# Interface mutations in a minibinder against a protein kinase domain-containing protein

The starting design is a 70-residue minibinder that lays two helices and their connecting loop against its target, a protein kinase domain-containing protein. All structures and outcomes described here are model predictions rather than experimental results.

Target sequence: MDFLSKGIILNGKYKILNYVAKSDFSNIYMCEDRQGEKVIIKECYPSEIVMRNSKEVFTEKYKKDFENLKECFWKEKCILEKFLKKSKRRKRKFVDDVVKLVDFFSENGTNYIVTEYFCGVTLKKYILENRIKNGKVRINHILEIFFKIAEVVYKIHKKGIIHCDLKPSNILIDIRGNIRIIDFGASLKKKEKVEFVKVSDGYSPIEIYSEKVEIDERTDVYSLAALLYFMLCGVKVDGAIKRFYKAELEFDREIILGFEKIEKFKEVEEVIKKGLEFDRQKRFGSVREMIEKLRKIFMQS

Starting binder sequence: DEDDEEIDKKVDEVADIISEAFDHEERQGFIPKSSFNNLFDALEELADKFPDNEKLAKALERFEEYKKNN

This is the structural model for those sequences.
């Protein structure tokens, strides 16, 4: 089987409750710890190059590649560690807008990342179900959520990390409007170059394909602009390659009706277009610059 | 005219970037099927839109040769 069965114990303490999802390089399980608390466990399992015999993950042909991917799991764990904050008081609540690392271990010939369970839905699901009320796009609600996400991304950037895979399915939201950014598997330190191409159509800028370009904040600026478009319009933009030779972005009547003044709509449209510039030199230089532009649009009354 | 010349330069940049992505994947010792399909679809679409671009034609030739051998 490509994934581990329910009831298997990992690291002597995590019981698999069910298989959740598969990615290009991972199996994802919901597990419970010894106290019965839920955790999410990501198993390094690049299904195109590895096989499973009983519990063991192995490859005959791609040994170097598999070792490199396991190393990427270690790097992801190290990135997640940078976002942890040591509590000064054991009883004080600790709020974290990035998914919290719980554990990391090697077992079954592969590597595992353990993170907190966050009881919410993907932003993708949330927006598709909640962006419109009374026939109008909920502009203020959407912008409130977007600002939360963008502020977290700015904090990530201040730590010298570029996420590189921001999209609605990598963001969770709960019933209280709290968010968690998940999946740092594509993340890079600022000025690093891409090691494994990971493209999310509609959200990845062109430089993600290039090994010669040092990645910076403008990669996530692009993805955030694409995210804002999705949150407003309920559909993703065309991919970066297609967009540079095709017609302009389209905004439907539900967007226009949600904006009570046409001029505010045009200003928001210009922010999205600038963030989506093909040439990263023409984008906002930082997430902060984009946030400040957006806040000014809605503060001027 | 001048707009066509600017578009041709951008198409060349994209062709180079796609070829670099393919080089990167080959150095990792495999090309994930999803990555290969994404790169190939992008090149095919561009080559259809810009049939006279030499860099796109060369990049497509490379992907077709890779496809034959794998």
């Amino acid at each position: 089987m490509d994934f581990l069965s329910k009831g298997i114990i990992l690291n002597g303490k995590y019981k698999i409750l069910n298989y959740v999802a598969k990615s290009d390089f991972s199996n994802i399980y919901m597990c419970e710890d010894r106290q019965g608390e839920k955790v999410i466990i990501k198993e390094c399992y690049p299904s195109e190059i590895v096989m499973r015999n009983s519990k063991e993950v192995f490859t005959e042909k791609y040994k170097k590649d598999f070792e490199n991917l396991k190393e990427c799991f270690w790097k992801e764990k190290c990135i997640l560690e940078k976002f942890l904050k040591k509590s000064k008081r054991r009883k004080r609540k600790f709020v974290d807008d990035v998914v919290k690392l719980v554990d990391f271990f090697s077992e079954n010939g592969t590597n595992y990342i353990v993170t907190e369970y966050f009881c919410g839905v993907t932003l993708k699901k949330y927006i598709l179900e909640n962006r419109i009320k009374n026939g109008k796009v909920r502009i203020n609600h959407i912008l409130e959520i977007f600002f939360k996400i963008a502020e977290v991304v700015y904090k990530i950037h201040k730590k010298g990390i570029i996420h590189c895979d921001l999209k609605p399915s990598n963001i969770l939201i709960d019933i209280r409007g709290n968010i968690r950014i998940i999946d740092f598997g594509a993340s890079l330190k600022k000025k690093e170059k891409v090691e494994f191409v990971k493209v999310s159509d509609g959200y990845s800028p062109i430089e993600i394909y290039s090994e010669k370009v040092e990645i910076d904040e403008r990669t996530d600026v692009y993805s955030l602009a694409a995210l804002l478009y999705f949150m407003l319009c309920g559909v993703k933009v065309d991919g970066a390659i297609k967009r540079f030779y095709k017609a302009e972005l389209e905004f439907d009547r539900e967007i226009i009706l949600g904006f009570e003044k046409i001029e505010k709509f045009k200003e928001v449209e210009e922010v999205i277009k600038k963030g989506l510039e093909f040439d990263r030199q023409k984008r906002f230089g930082s997430v902060r610059e984009m946030i400040e532009k957006l806040r000014k649009i809605f503060m001027q009354s | 005219d001048e707009d066509d010349e600017e578009i041709d330069k951008k198409v060349d940049e994209v062709a180079d970037i796609i070829s670099e992505a393919f080089d990167h994947e080959e150095r990792q010792g495999f090309i994930p099927k999803s990555s290969f399909n994404n790169l190939f679809d992008a090149l095919e679409e561009l080559a259809d839109k810009f049939p006279d671009n030499e860099k796109l034609a060369k990049a497509l030739e490379r992907f077709e040769e890779y496809k034959k051998n794998n």

In the binder's first helix, Val11, Val14 and Ile17 cover a hydrophobic surface formed by target Ile206, Tyr209, Ile241, Phe244 and Phe278, while Glu20 and Arg27 form salt bridges with target Lys212 and Glu211. Phe30, in the loop, rests against target Ile49, Tyr62, Asp65 and Leu69. The second helix places Leu39 on target Tyr209, and Ala42, Glu45 and Leu46 around target Ile241 and Tyr245. Each candidate is compared with the parent sequence, the best design at that point.

## 1. Ile17 to Val, Phe30 to Ile

If the binder is mutated from Ile17 to Val and Phe30 to Ile, it is predicted to bind less strongly. Val17 still touches target Ile206 and Tyr209, but Ile30 loses target Tyr62 and Leu69. The branched side chain probably spans this patch less well than a ring, although either mutation could contribute. The parent sequence is retained.

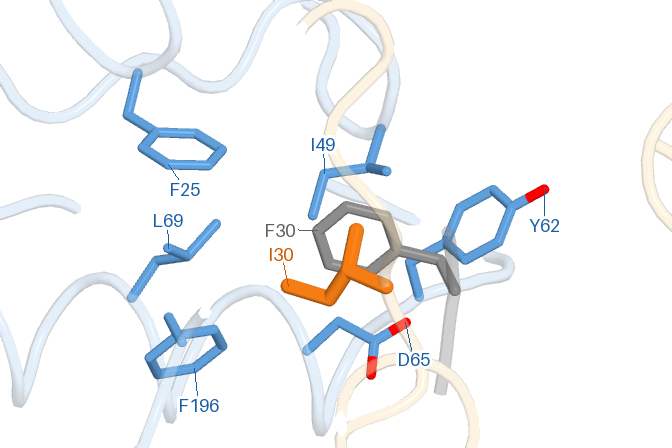
Phe30 to Ile, with the old side chain gray, the new one orange, and target residues including Ile49, Tyr62, Asp65 and Leu69 blue. Here and below, any dashes link polar atoms that lie close in one sampled model; a bond that most other predictions lack is treated as absent in the text.

## 2. Glu25 to Asn, Gln28 to Lys, Lys49 to Glu

With Glu25 to Asn, Gln28 to Lys and Lys49 to Glu, predicted affinity probably stays level with that of the parent sequence. Asn25 gains contact with target Val197, and Glu49 settles against target Tyr245, but Lys28 gives up a hydrogen bond to the backbone of target Glu195. Gains and losses may cancel, and the mutations are not kept.

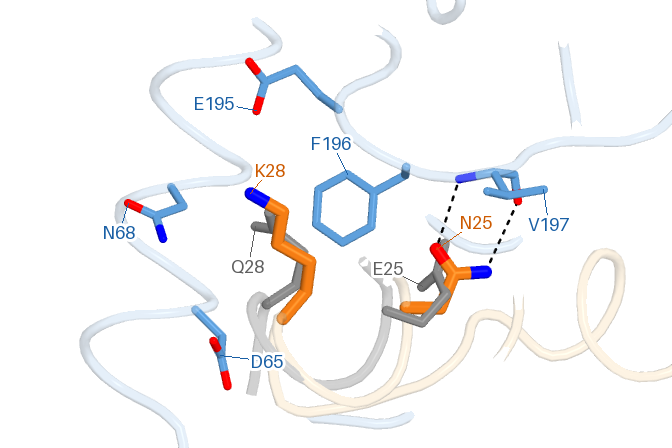
Gln28 to Lys and Glu25 to Asn beside target Glu195, Phe196 and Val197.

## 3. His24 to Tyr, Glu45 to Asp, Leu46 to Ser

For His24 to Tyr, Glu45 to Asp and Leu46 to Ser, we expect weaker binding. Tyr24 adds hydrogen bonds to the target backbone, and Asp45 exchanges target Tyr245 for a salt bridge with target Lys242. Ser46 keeps only Tyr245 of the three target residues that leucine covers, and uncovering hydrophobic Ile241 and Phe244 plausibly outweighs the polar gains. The parent sequence stands.

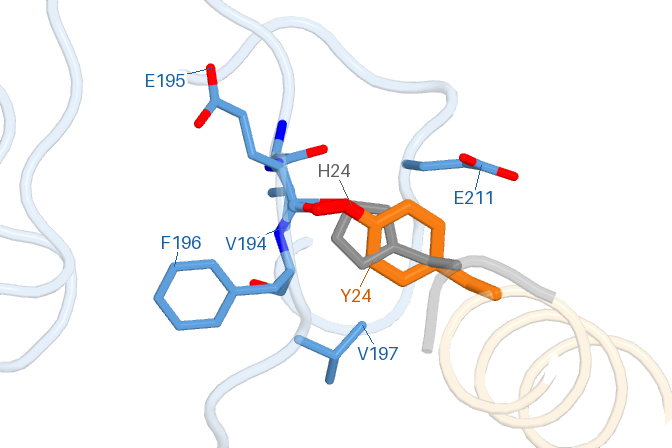
His24 to Tyr near target Glu195, Phe196, Val197 and Glu211.

## 4. Ser35 to Thr, Asn38 to His, Leu39 to Phe

Should the binder carry Ser35 to Thr, Asn38 to His and Leu39 to Phe, its affinity is predicted to rise. Whereas Asn38 has no stable partner, His38 lies against target Val199 and Asp201 and hydrogen-bonds to target Tyr209. Phe39 keeps leucine's contact with that tyrosine and also reaches target Val197. Thr35 remains peripheral, so the two new rings are the likelier contributors. All three mutations are carried forward.

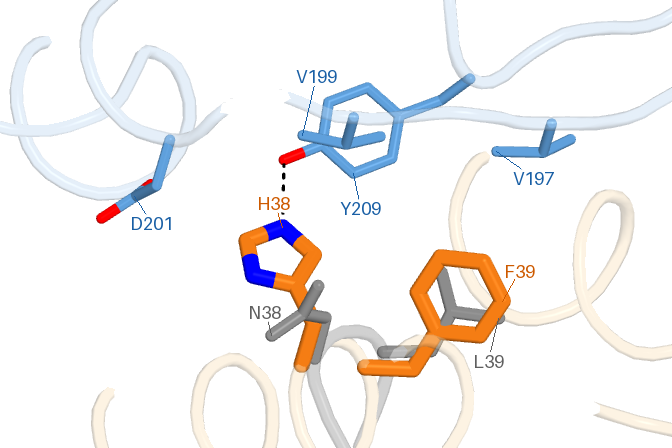
Asn38 to His and Leu39 to Phe with target Val197, Val199, Asp201 and Tyr209.

## 5. Glu25 to Tyr, Arg27 to Lys, Phe30 to Trp

If the binder takes Glu25 to Tyr, Arg27 to Lys and Phe30 to Trp, it is predicted to bind about as strongly. Tyr25 adds packing against target Val197, and Trp30 extends to target Asp65 and Leu69. However, Lys27 drops the salt bridge to target Glu211, and binder His38 leaves target Tyr209, perhaps offsetting the added aromatic surface. The parent sequence is unchanged.

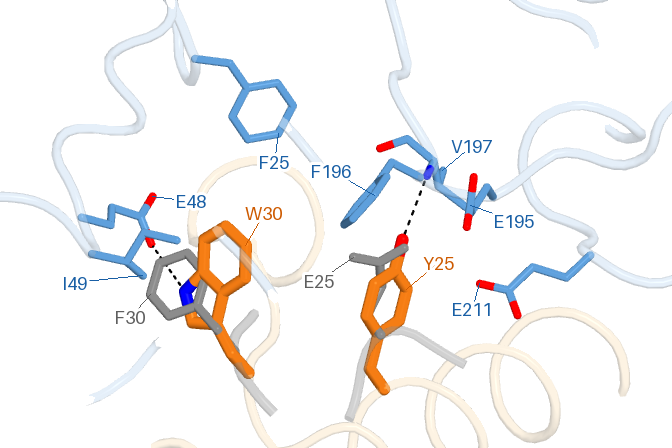
Phe30 to Trp and Glu25 to Tyr with target Glu48, Ile49, Phe196 and Val197.

## 6. Lys10 to Val, His24 to Tyr, Ala42 to Leu

With Lys10 to Val, His24 to Tyr and Ala42 to Leu, computed affinity probably sinks far below that of the parent sequence. Tyr24 lacks histidine's hydrogen bond to target Glu211. Positions 10 and 42 keep their partners, yet binder Val11, Val14 and Leu46 all lose target Phe244. The bulkier Leu42 may wedge the helices off this surface, but its effect is not isolated. The candidate is discarded.

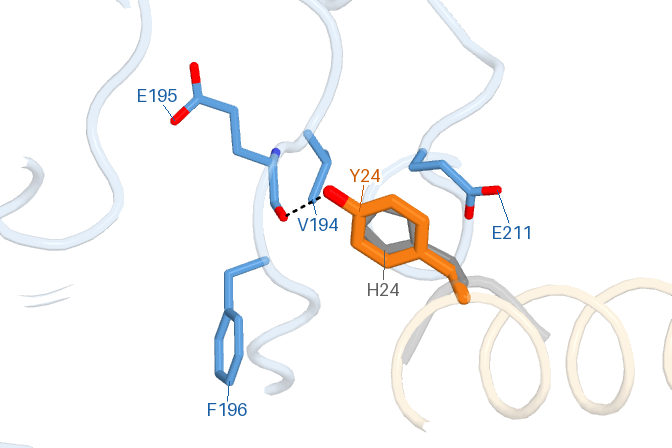
His24 to Tyr beside target Val194, Glu195, Phe196 and Glu211.

## 7. Ile18 to Lys, Phe30 to Ile

For Ile18 to Lys and Phe30 to Ile, binding is expected to be weaker. Lys18 loses isoleucine's contact with target Ile241, a poor partner for a charged group. The binder also docks differently, with Ile30 near target Phe25 and Phe196 to Lys198 instead of target Glu48, Ile49 and Tyr62, which makes individual effects hard to assign. Neither mutation is kept.

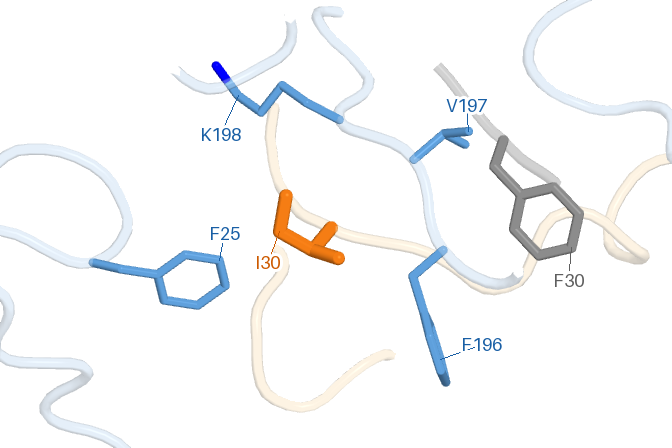
Phe30 to Ile, with the old binder overlaid on the new pose, near target Phe25, Phe196, Val197 and Lys198.

## 8. His38 to Asp, Phe39 to Leu

Should the binder carry His38 to Asp and Phe39 to Leu, its modelled affinity falls. Asp38 loses the hydrogen bond to target Tyr209 and only grazes target Val199 and Asp201, possibly repelled by the latter's charge. Leu39 no longer reaches target Val197. This supports the value of the two rings as a pair, and both stay in the parent sequence.

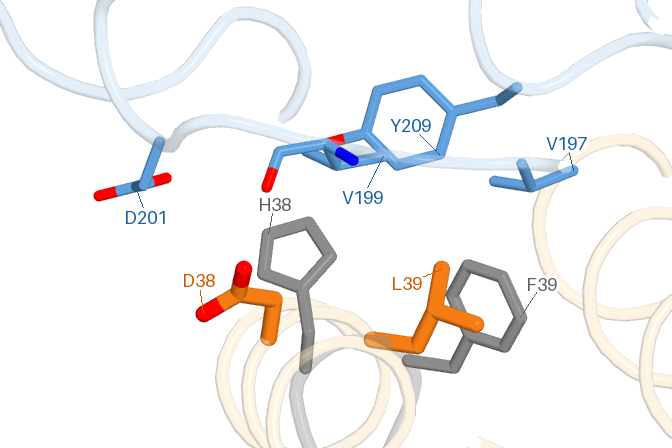
His38 to Asp and Phe39 to Leu with target Val197, Val199, Asp201 and Tyr209.

## 9. His24 to Ile, Glu25 to Asn, Ala42 to Ser

If the binder takes His24 to Ile, Glu25 to Asn and Ala42 to Ser, it is predicted to bind more strongly. Ile24 trades histidine's hydrogen bonds for packing between two target loops, at Glu195 and Val197 on one side and Ser210 and Glu211 on the other. Asn25 keeps the hydrogen bond to the target Val197 backbone and adds packing there and on target Phe196. Ser42 stays on target Ile241, while binder Glu20 gains hydrogen bonds to target Ser210 and Glu211. These changes suggest a closer seating of the first helix, and the candidate becomes the parent sequence.

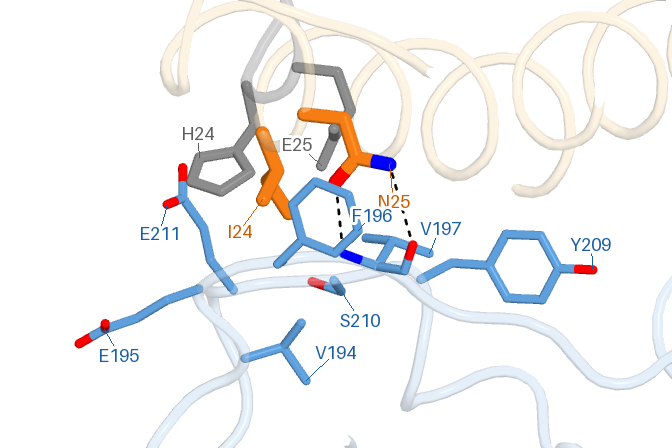
His24 to Ile and Glu25 to Asn among target Glu195, Phe196, Val197, Ser210 and Glu211.

## 10. Glu13 to Tyr, Leu43 to Thr

With Glu13 to Tyr and Leu43 to Thr, predicted affinity probably rises above that of the parent sequence. Glu13 has no lasting contact, whereas Tyr13 meets target Phe278, and binder Ile17 now also touches target Ser210. Position 43 stays off the interface, so aromatic packing is the more direct explanation, though an indirect effect of Thr43 is possible. Both mutations are adopted.

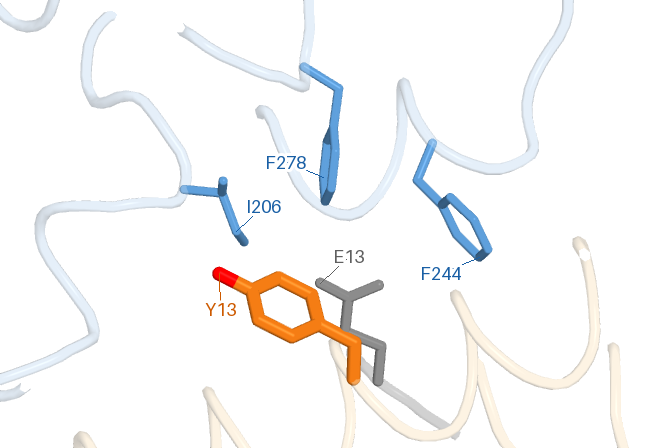
Glu13 to Tyr near target Ile206, Phe244 and Phe278.

## 11. Lys10 to Met, Asn25 to Trp, Lys33 to Arg

For Lys10 to Met, Asn25 to Trp and Lys33 to Arg, we expect far weaker binding. Met10 remains on target Phe244, but Trp25 loses target Phe196 and the hydrogen bond to the target Val197 backbone. Arg33 nearly lets go of target Glu48. Losing two polar anchors may explain the drop, and the parent sequence is retained.

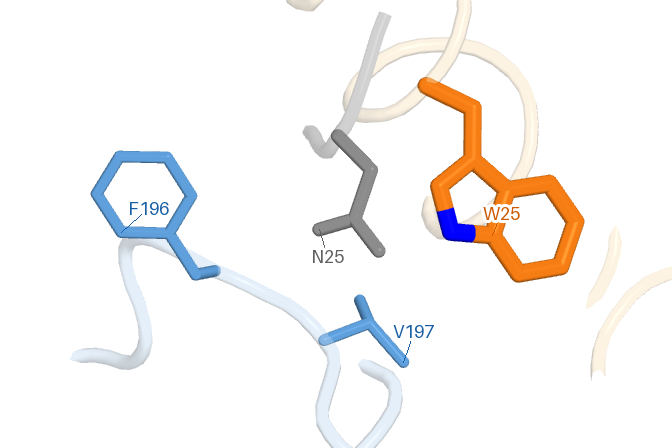
Asn25 to Trp beside target Phe196 and Val197.

## 12. Asn25 to Trp, Glu45 to Asp

Should the binder carry Asn25 to Trp and Glu45 to Asp, its affinity is predicted to fall sharply. Here Trp25 finds no stable partner at all. Asp45 preserves the salt bridge to target Lys242 but loses the hydrogen bond to target Tyr245, presumably for lack of reach. In both Trp25 candidates, binder Ala21 also leaves target Val197, suggesting that the large indole disturbs its surroundings. Neither mutation is adopted.

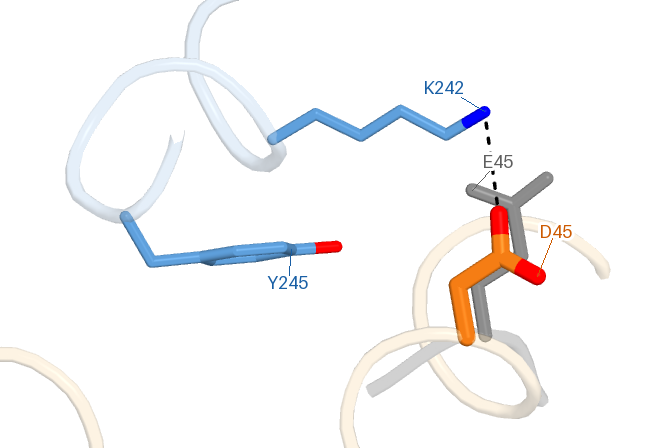
Glu45 to Asp with target Lys242 and Tyr245.

## 13. Val11 to Phe, Gly29 to Ser

If the binder is mutated from Val11 to Phe and Gly29 to Ser, it is predicted to bind less strongly. Phe11 contacts target Tyr245 in place of Phe244, and Ser29 loses the hydrogen bond that the glycine backbone makes with target Asp65. Glycine may permit a loop shape that serine disfavors. The parent sequence stands.

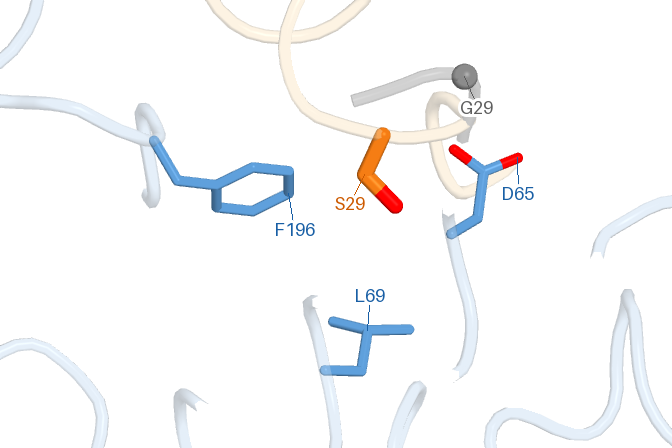
Gly29 to Ser near target Asp65, Leu69 and Phe196.

## 14. Tyr13 to Val, Ile24 to Trp, Ser34 to Asn

With Tyr13 to Val, Ile24 to Trp and Ser34 to Asn, modelled affinity probably drops below that of the parent sequence. Val13 touches target Phe244 rather than Phe278, and Asn34 loses serine's hydrogen bond to target Asp24. Trp24 spreads further over the target loops, but binder Ile17 and Glu20 lose target Ser210, as though its bulk props the helix away. The candidate is set aside.

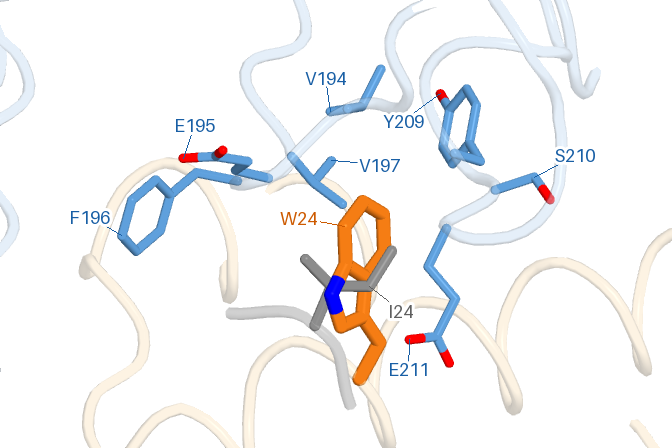
Ile24 to Trp among target Val194 to Val197 and Tyr209 to Glu211.

## Final design and target preferences

Candidate 10 is the best design overall, combining the mutations of candidates 4, 9 and 10. It is predicted to bind far better than the starting design, with moderate confidence in the modelled interface.

Final binder sequence: DEDDEEIDKKVDYVADIISEAFDINERQGFIPKSTFNHFFDSTEELADKFPDNEKLAKALERFEEYKKNN

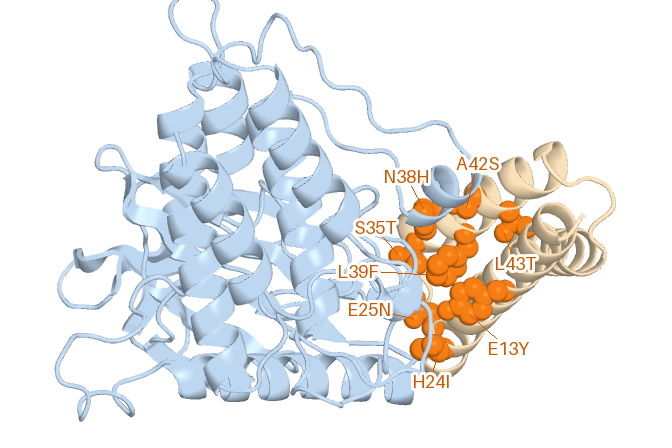
The final complex, with the target pale blue, the binder pale orange and the side chains that differ from the start as orange spheres.

Because mutations are tested in groups, preferences at single positions remain inferences. The predictions favor aliphatic residues at binder positions 11, 14, 17, 18 and 46 over the hydrophobic surface around target Ile206, Ile241 and Phe244, extended by Tyr13 against target Phe278. They also favor rings at binder positions 38 and 39 around target Tyr209, and an aromatic residue at 30 following Gly29. At the target loops bearing Val197 and Ser210, the preferred binder residues are a hydrophobic Ile24 and the hydrogen-bonding Asn25 and Glu20. Binder position 42 fares best when small, and Glu45 has the length to engage both target Lys242 and Tyr245.

The predictions disfavor binders with Tyr or Trp at 24, Trp at 25, Ile at 30, Asp at 38 or 45, or polar replacements for Ile18 and Leu46. Added bulk appears to help where it reaches unused target surface, and to hurt where it displaces neighboring contacts.